Biochemist: What is the target, and where does the binder sit?

Structural biologist: It is an Hpt protein from Pseudodesulfovibrio, or possibly one domain of it. The site is mostly helical and mixes hydrophobic, small polar and charged residues.

Biochemist: The target sequence is: MKRFQVMIDADLQPILPRYFEIRWEELRQMEEAAGKGDGEMLRTLGHRLKGTGSSYGFRRLTELGAAIEDAGQAVDIKGAAGLIAEVRQYLEHVDIIFGSQD

The starting minibinder, 78 residues long, is: SKRKVRILRKLFKNAANLIPPFLKRVVEEIAERVLDALKAGATLEELLDIVDEVVEENGADEEDFEGVKDMIKDIDEL

Here is the predicted structure of the unmutated complex.
């Protein structure tokens, strides 16, 4: 079983529930797009995941977002489905450790 | 709101530290102008317009800053 520990600035704690709420909805959209073979939607969703991962400090989400974006652009639906499963595993198993940057 | 400004400043700081140097300058300019506008009571649409304006002024790719726009939208909902 794989756990992902991420250090997040304690000041971000109030917005993290909103951040993850959106990520779970985007994951649902990715799964739907893969089921439809919609490569362009996968590219768009992957690009968005990449950008927001960087902003909050979730490096693994940035990496997966970039890979899903590439798979979507190539219309590699099977590859994208595997990457989407990795996003689900990450969201289910991430442990947040809050710290201060003061 | 002071809380919104504080959180958004930290998100911008994280973003600037995690991206290539050529994009870092653009993010820092966005941060300066967005935070000033937020302190002055700008609407969500006005804040997003600032992002588009700075991106265009620097010849950058708008898609690279969609995450920045998402940060601003998230803060507005607080």
């Amino acid at each position: 079983m794989k756990r992902f520990q991420v250090m997040i600035d304690a000041d971000l704690q109030p917005i993290l529930p909103r951040y993850f709420e959106i990520r779970w909805e985007e994951l649902r959209q990715m799964e739907e797009a893969a089921g439809k073979g919609d490569g362009e939607m996968l590219r768009t969703l992957g690009h968005r995941l990449k950008g927001t991962g960087s902003s909050y400090g979730f490096r693994r989400l940035t990496e997966l977002g970039a890979a899903i974006e590439d798979a979507g652009q190539a219309v590699d639906i099977k590859g994208a489905a595997g990457l989407i499963a990795e996003v689900r595993q990450y969201l289910e198993h991430v442990d947040i450790i809050f710290g201060s940057q003061d | 709101s002071k809380r919104k400004v504080r959180i958004l400043r930290k998100l911008f700081k994280n973003a600037a530290n995690l991206i290539p140097p050529f994009l870092k300058r653009v993010v820092e300019e966005i941060a300066e102008r967005v935070l000033d506008a937020l302190k002055a009571g700008a609407t969500l649409e006005e804040l997003l317009d600032i992002v588009d304006e700075v991106v265009e002024e620097n010849g950058a790719d708008e898609e690279d800053f969609e995450g920045v726009k998402d940060m601003i939208k998230d803060i507005d909902e607080l």

How should I read the comparisons?

Structural biologist: All structures and binding effects here come from computation, not measurement. Each design is compared with the baseline, the best binder so far.

Biochemist: What does L18S do in the binder's first helix?

Structural biologist: It gives a large predicted gain and becomes the baseline. Leu18 rests against target Ser54, which serine hardly reaches. Removing bulk may let the binder settle better, since its Ile7, Met71 and Asp74 now pack against target Ile15, Tyr56 and Arg18, respectively.

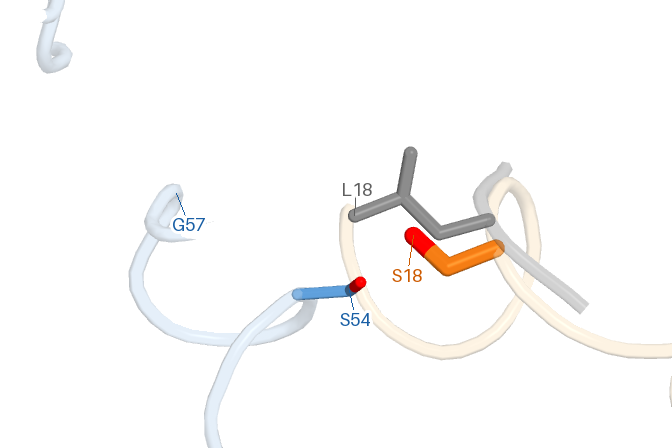
L18S near target Ser54 and Gly57, with the old side chain gray, the new one orange and target residues blue. Only one of the repeated predictions is pictured each time, with dashes for its possible hydrogen bonds; the discussion ignores those that don't recur across predictions.

Biochemist: And G67D, in the fourth helix?

Structural biologist: That is predicted to weaken binding. Binder Gly67 just grazes target Gly51 and Thr52, whereas aspartate presses against Gly51, and binder Met71 loses target Tyr56. There may be too little room for a side chain.

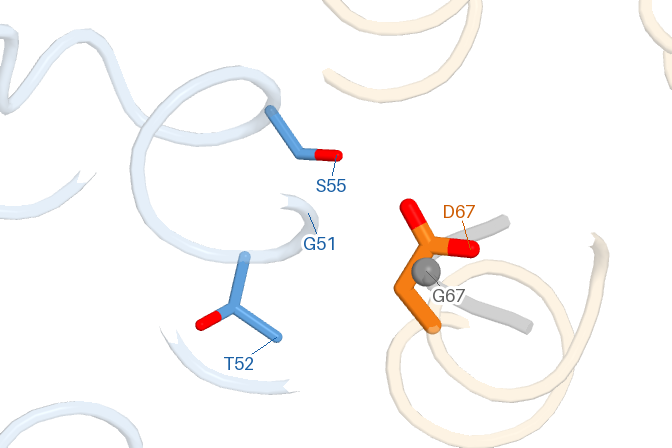
G67D beside target Gly51, Thr52 and Ser55.

Biochemist: What about S18T, D74N and L78F together?

Structural biologist: A large predicted loss. Thr18 hydrogen-bonds to the backbone of target Ser54, and Phe78 keeps leucine's partners. But neutral Asn74 gives up the salt bridge to target Arg18, and binder Asn14 loses target Ser55. No single mutation can be blamed.

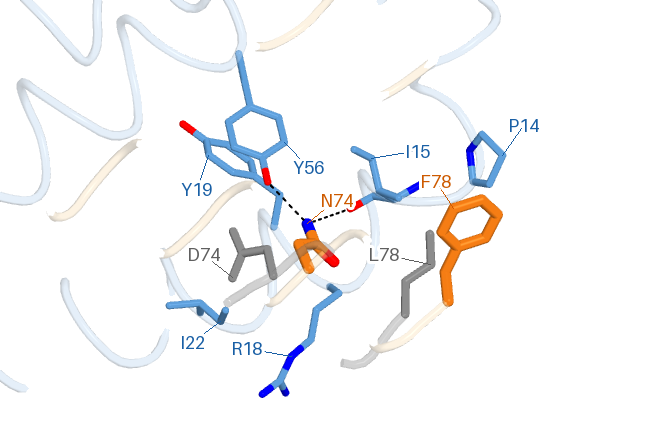
D74N and L78F with target Pro14, Ile15, Arg18 and Tyr56.

Biochemist: How does G67L fare?

Structural biologist: It is expected to reduce affinity. Leucine also lies against target Gly51, while binder Glu63 loses target His47 and binder Met71 loses target Tyr56. With both charged and hydrophobic replacements disfavored, size is the likely problem, and glycine stays.

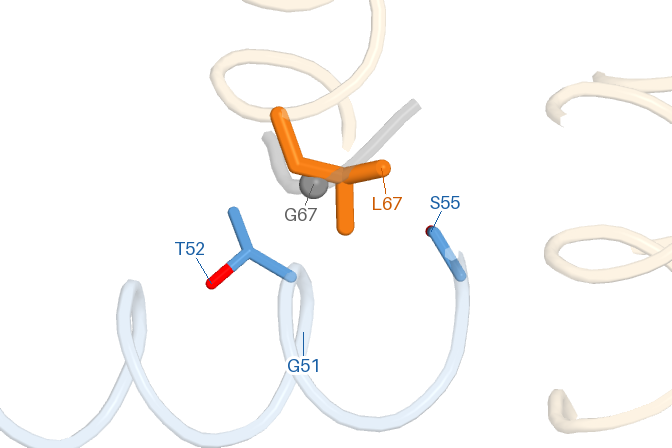
G67L beside target Gly51, Thr52 and Ser55.

Biochemist: And I19R, in the loop after the first helix?

Structural biologist: This is predicted to strengthen binding and is carried forward. Ile19 has no stable partner, while arginine hydrogen-bonds to the backbone of target Gly51. Its length and polar tip plausibly supply a bond that isoleucine's side chain cannot.

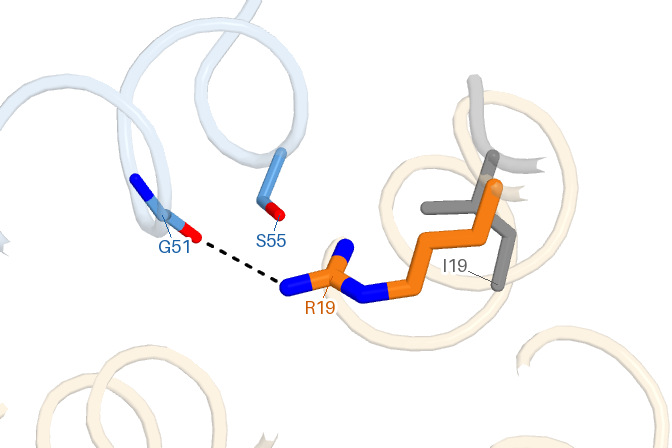
I19R with target Gly51 and Ser55.

Biochemist: What happens with L11G?

Structural biologist: It is predicted to be strongly deleterious. From the first helix, Leu11 nestles against target Leu12 and Tyr56, and glycine removes that hydrophobic packing. The binder's Lys10 salt bridge to target Asp11 and its Arg19 hydrogen bond also disappear. Glycine may loosen the helix too.

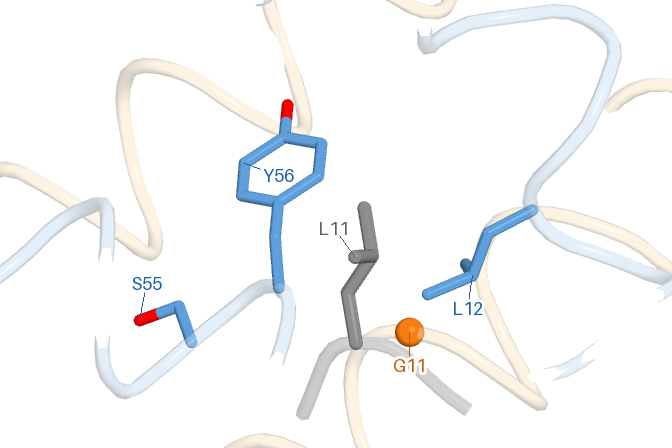
L11G facing target Leu12, Ser55 and Tyr56.

Biochemist: How about N14D, A15K and L78M?

Structural biologist: Together they are expected to reduce affinity sharply. Lys15 adds hydrogen bonds to target Gly51, Ser54 and Ser55, but Asp14 loses asparagine's bond to the Ser55 backbone. Met78 also gives up leucine's close fit against target Pro14 and Ile15. The new bonds apparently cannot compensate, though the individual effects are unresolved.

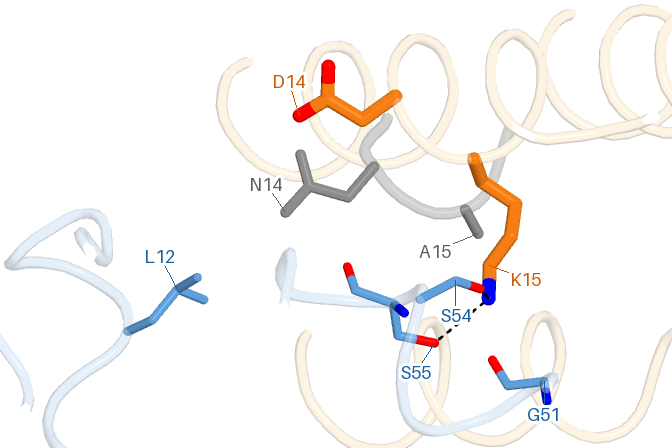
N14D and A15K near target Gly51, Ser54 and Ser55.

Biochemist: And the design with L11I, N14Y and E77Y?

Structural biologist: The predicted loss is again large. Ile11 keeps leucine's partners, and Tyr77 leans on target Arg18. Tyr14 trades target Ser55 for Asp9, Leu12 and Gln101, while binder Arg19 loses its hydrogen bond. Those lost bonds to the target backbone may matter, but no mutation is isolated.

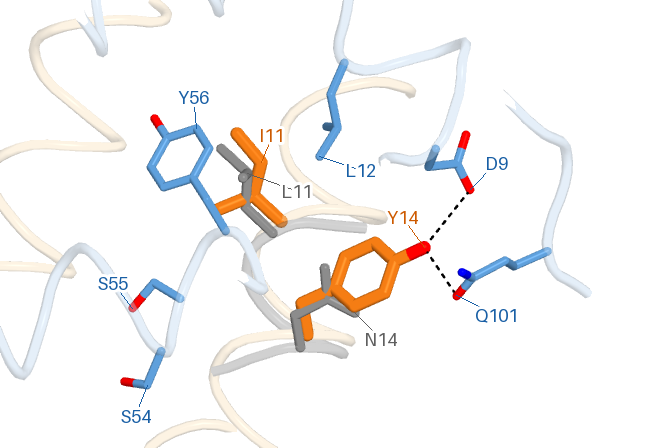
L11I and N14Y among target Asp9, Leu12, Ser55, Tyr56 and Gln101.

Biochemist: What do L11E, E63A and E66D do?

Structural biologist: They are predicted to weaken binding greatly. The binder cannot be placed reliably, so its new contacts are unknown. Plausibly, a charge at position 11 suits target Leu12 and Tyr56 poorly, and Ala63 cannot replace glutamate's salt bridge to target Arg43.

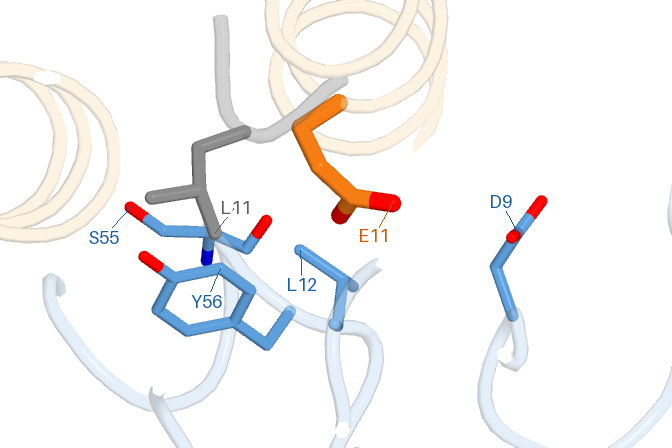
L11E with target Asp9, Leu12 and Tyr56.

Biochemist: What about D70E, in the fourth helix?

Structural biologist: A predicted gain, making it the new baseline. Asp70 pairs with target Arg48. The longer glutamate instead reaches target Arg23 and lies against Ile22, despite the like charge of nearby Glu26. Binder Glu66 takes over Arg48, and binder Asp64 hydrogen-bonds to target His47, so the benefit may come from the whole rearranged network.

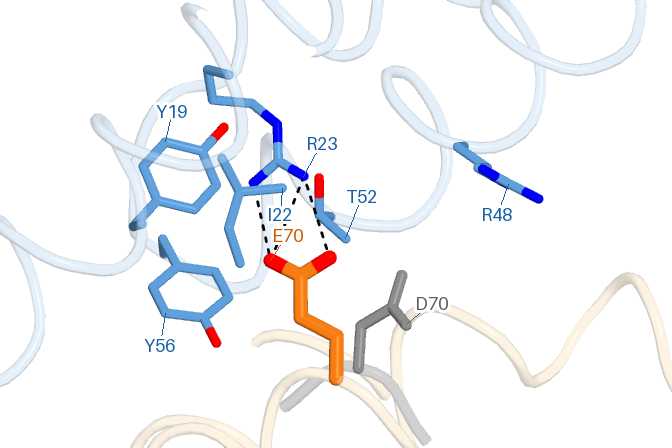
D70E among target Ile22, Arg23 and Arg48.

Biochemist: And N14H?

Structural biologist: That mutation is expected to reduce affinity substantially. Histidine still touches target Ser55 but lacks asparagine's hydrogen bond to its backbone, and binder Arg19 loses its bond to target Gly51. This suggests that the small amide fits where a ring does not.

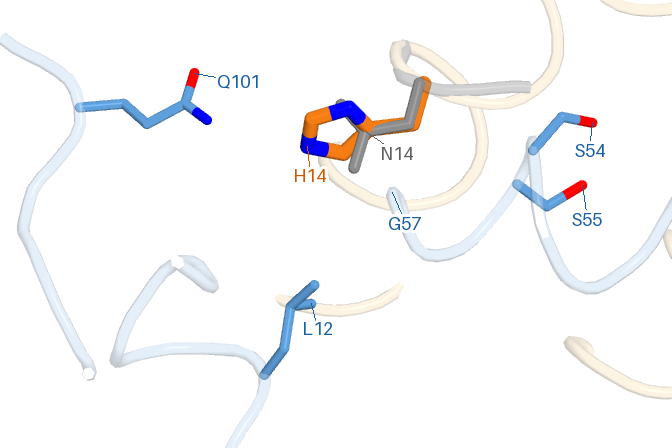
N14H near target Leu12, Ser54 and Ser55.

Biochemist: How does D74I compare?

Structural biologist: It is predicted to be neutral, so the baseline stands. Isoleucine forfeits the salt bridge to target Arg18 and the hydrogen bond to Tyr56, but keeps packing against Ile15 and Arg18 and adds Ile22. Hydrophobic contact seems to offset the polar losses.

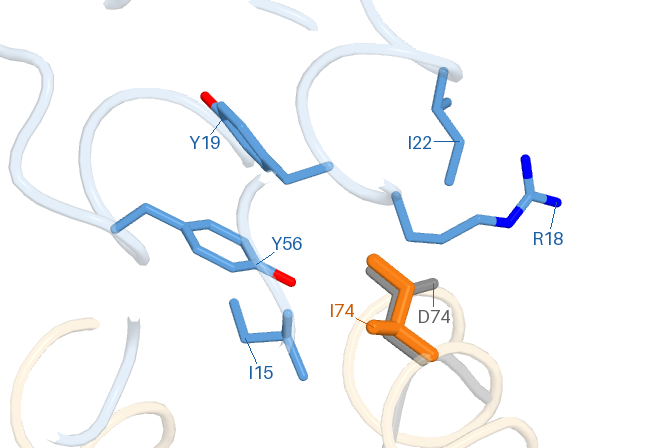
D74I facing target Ile15, Arg18, Ile22 and Tyr56.

Biochemist: What about D64S, E66R and E70D?

Structural biologist: That combination brings a large predicted loss. Ser64 drops the hydrogen bond to target His47, Arg66 puts a positive charge beside target Arg48, and Asp70 no longer reaches target Arg23. Binder Glu63 also loses its salt bridge. Together they probably spoil the charge match with this basic surface.

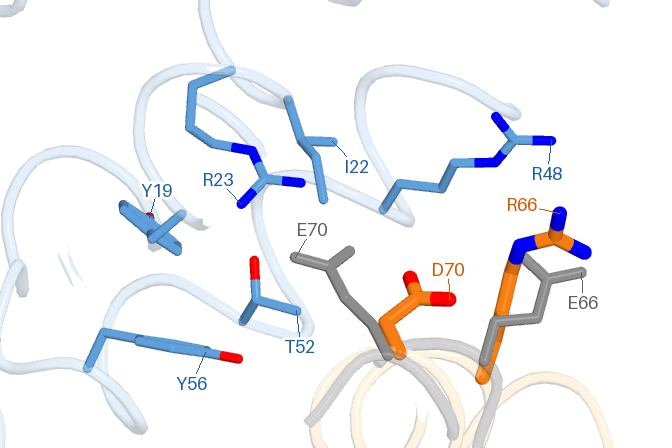
E66R and E70D with target Ile22, Arg23 and Arg48.

Biochemist: And K73E, D74I and I75V?

Structural biologist: They are expected to enhance affinity, and all three join the baseline. Ile74 replaces aspartate's polar bonds with packing across target Ile15, Arg18, Tyr19 and Ile22. Binder position 73 has no lasting contact before or after, and position 75 only brushes target Ile15. Since D74I alone is predicted to be neutral, one or both neighbors seem to matter, though the contacts don't show how.

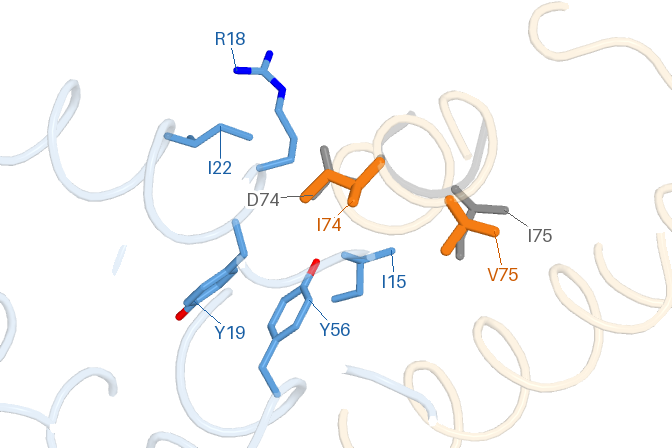
D74I and I75V near target Ile15, Arg18, Tyr19 and Ile22.

Biochemist: What does D64V do?

Structural biologist: It is predicted to be strongly deleterious. Binder Asp64 hydrogen-bonds to target His47, whereas valine finds no stable partner. Losing that bond probably contributes, but may not explain so large an effect.

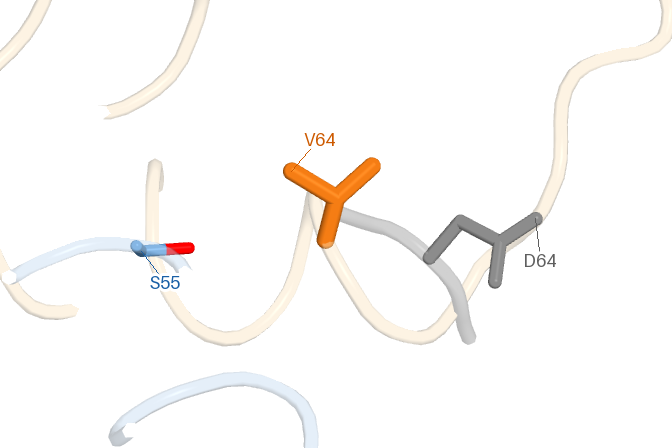
D64V near target Ser55, with the old binder laid onto the new pose.

Biochemist: And L78I, at the binder's C-terminus?

Structural biologist: Predicted binding is essentially unchanged, so leucine stays. Both side chains rest against target Pro14 and Ile15, suggesting that this patch accepts either shape.

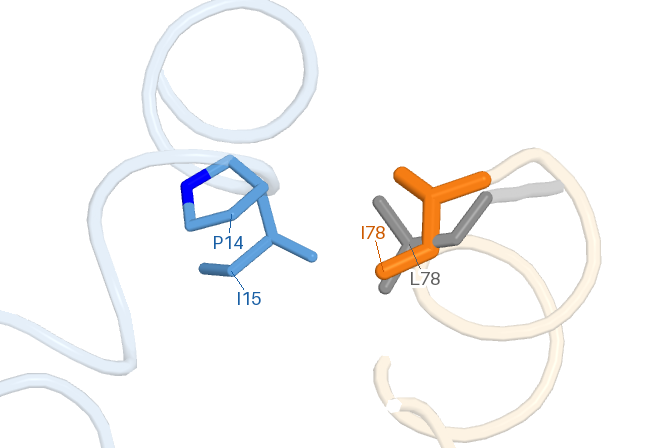
L78I against target Pro14 and Ile15.

Biochemist: Which design is best overall?

Structural biologist: The one carrying L18S, I19R, D70E, K73E, D74I and I75V. It shows a large predicted gain over the start, with a confidently modelled interface.

Its sequence is: SKRKVRILRKLFKNAANSRPPFLKRVVEEIAERVLDALKAGATLEELLDIVDEVVEENGADEEDFEGVKEMIEIVDEL

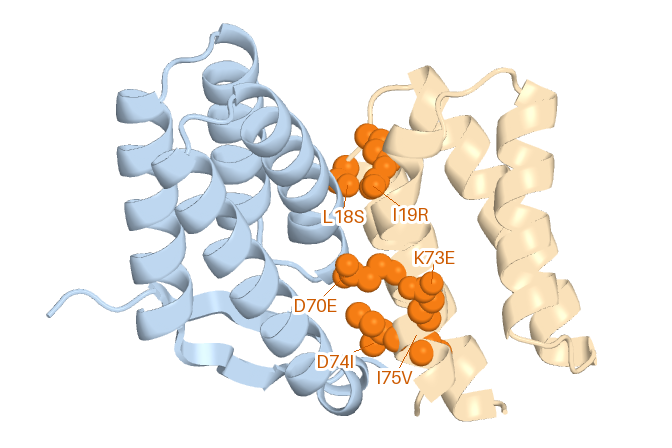
The final complex, with the target pale blue, the binder pale orange and side chains that differ from the start as orange spheres.

Biochemist: So what does this target want from a binder?

Structural biologist: Along the binder's first helix and following loop, the predictions favor leucine at 11 against target Leu12 and Tyr56, a small serine at 18, and Asn14 and Arg19 bonding to the target backbone. Binder Arg6 and Lys10 face the acidic patch of target Asp9 and Asp11.

On the fourth helix, they favor acidic residues at 63, 64, 66 and 70, facing target Arg43, His47, Arg48 and Arg23, with glutamate's reach at 70. Binder Ile74, accompanied by Glu73 and Val75, and leucine or isoleucine at 78 cover the surface around target Ile15.

They disfavor adding bulk at binder Gly67, stripping away Leu11, replacing Asn14 or Asp64, and making the acidic face more positive.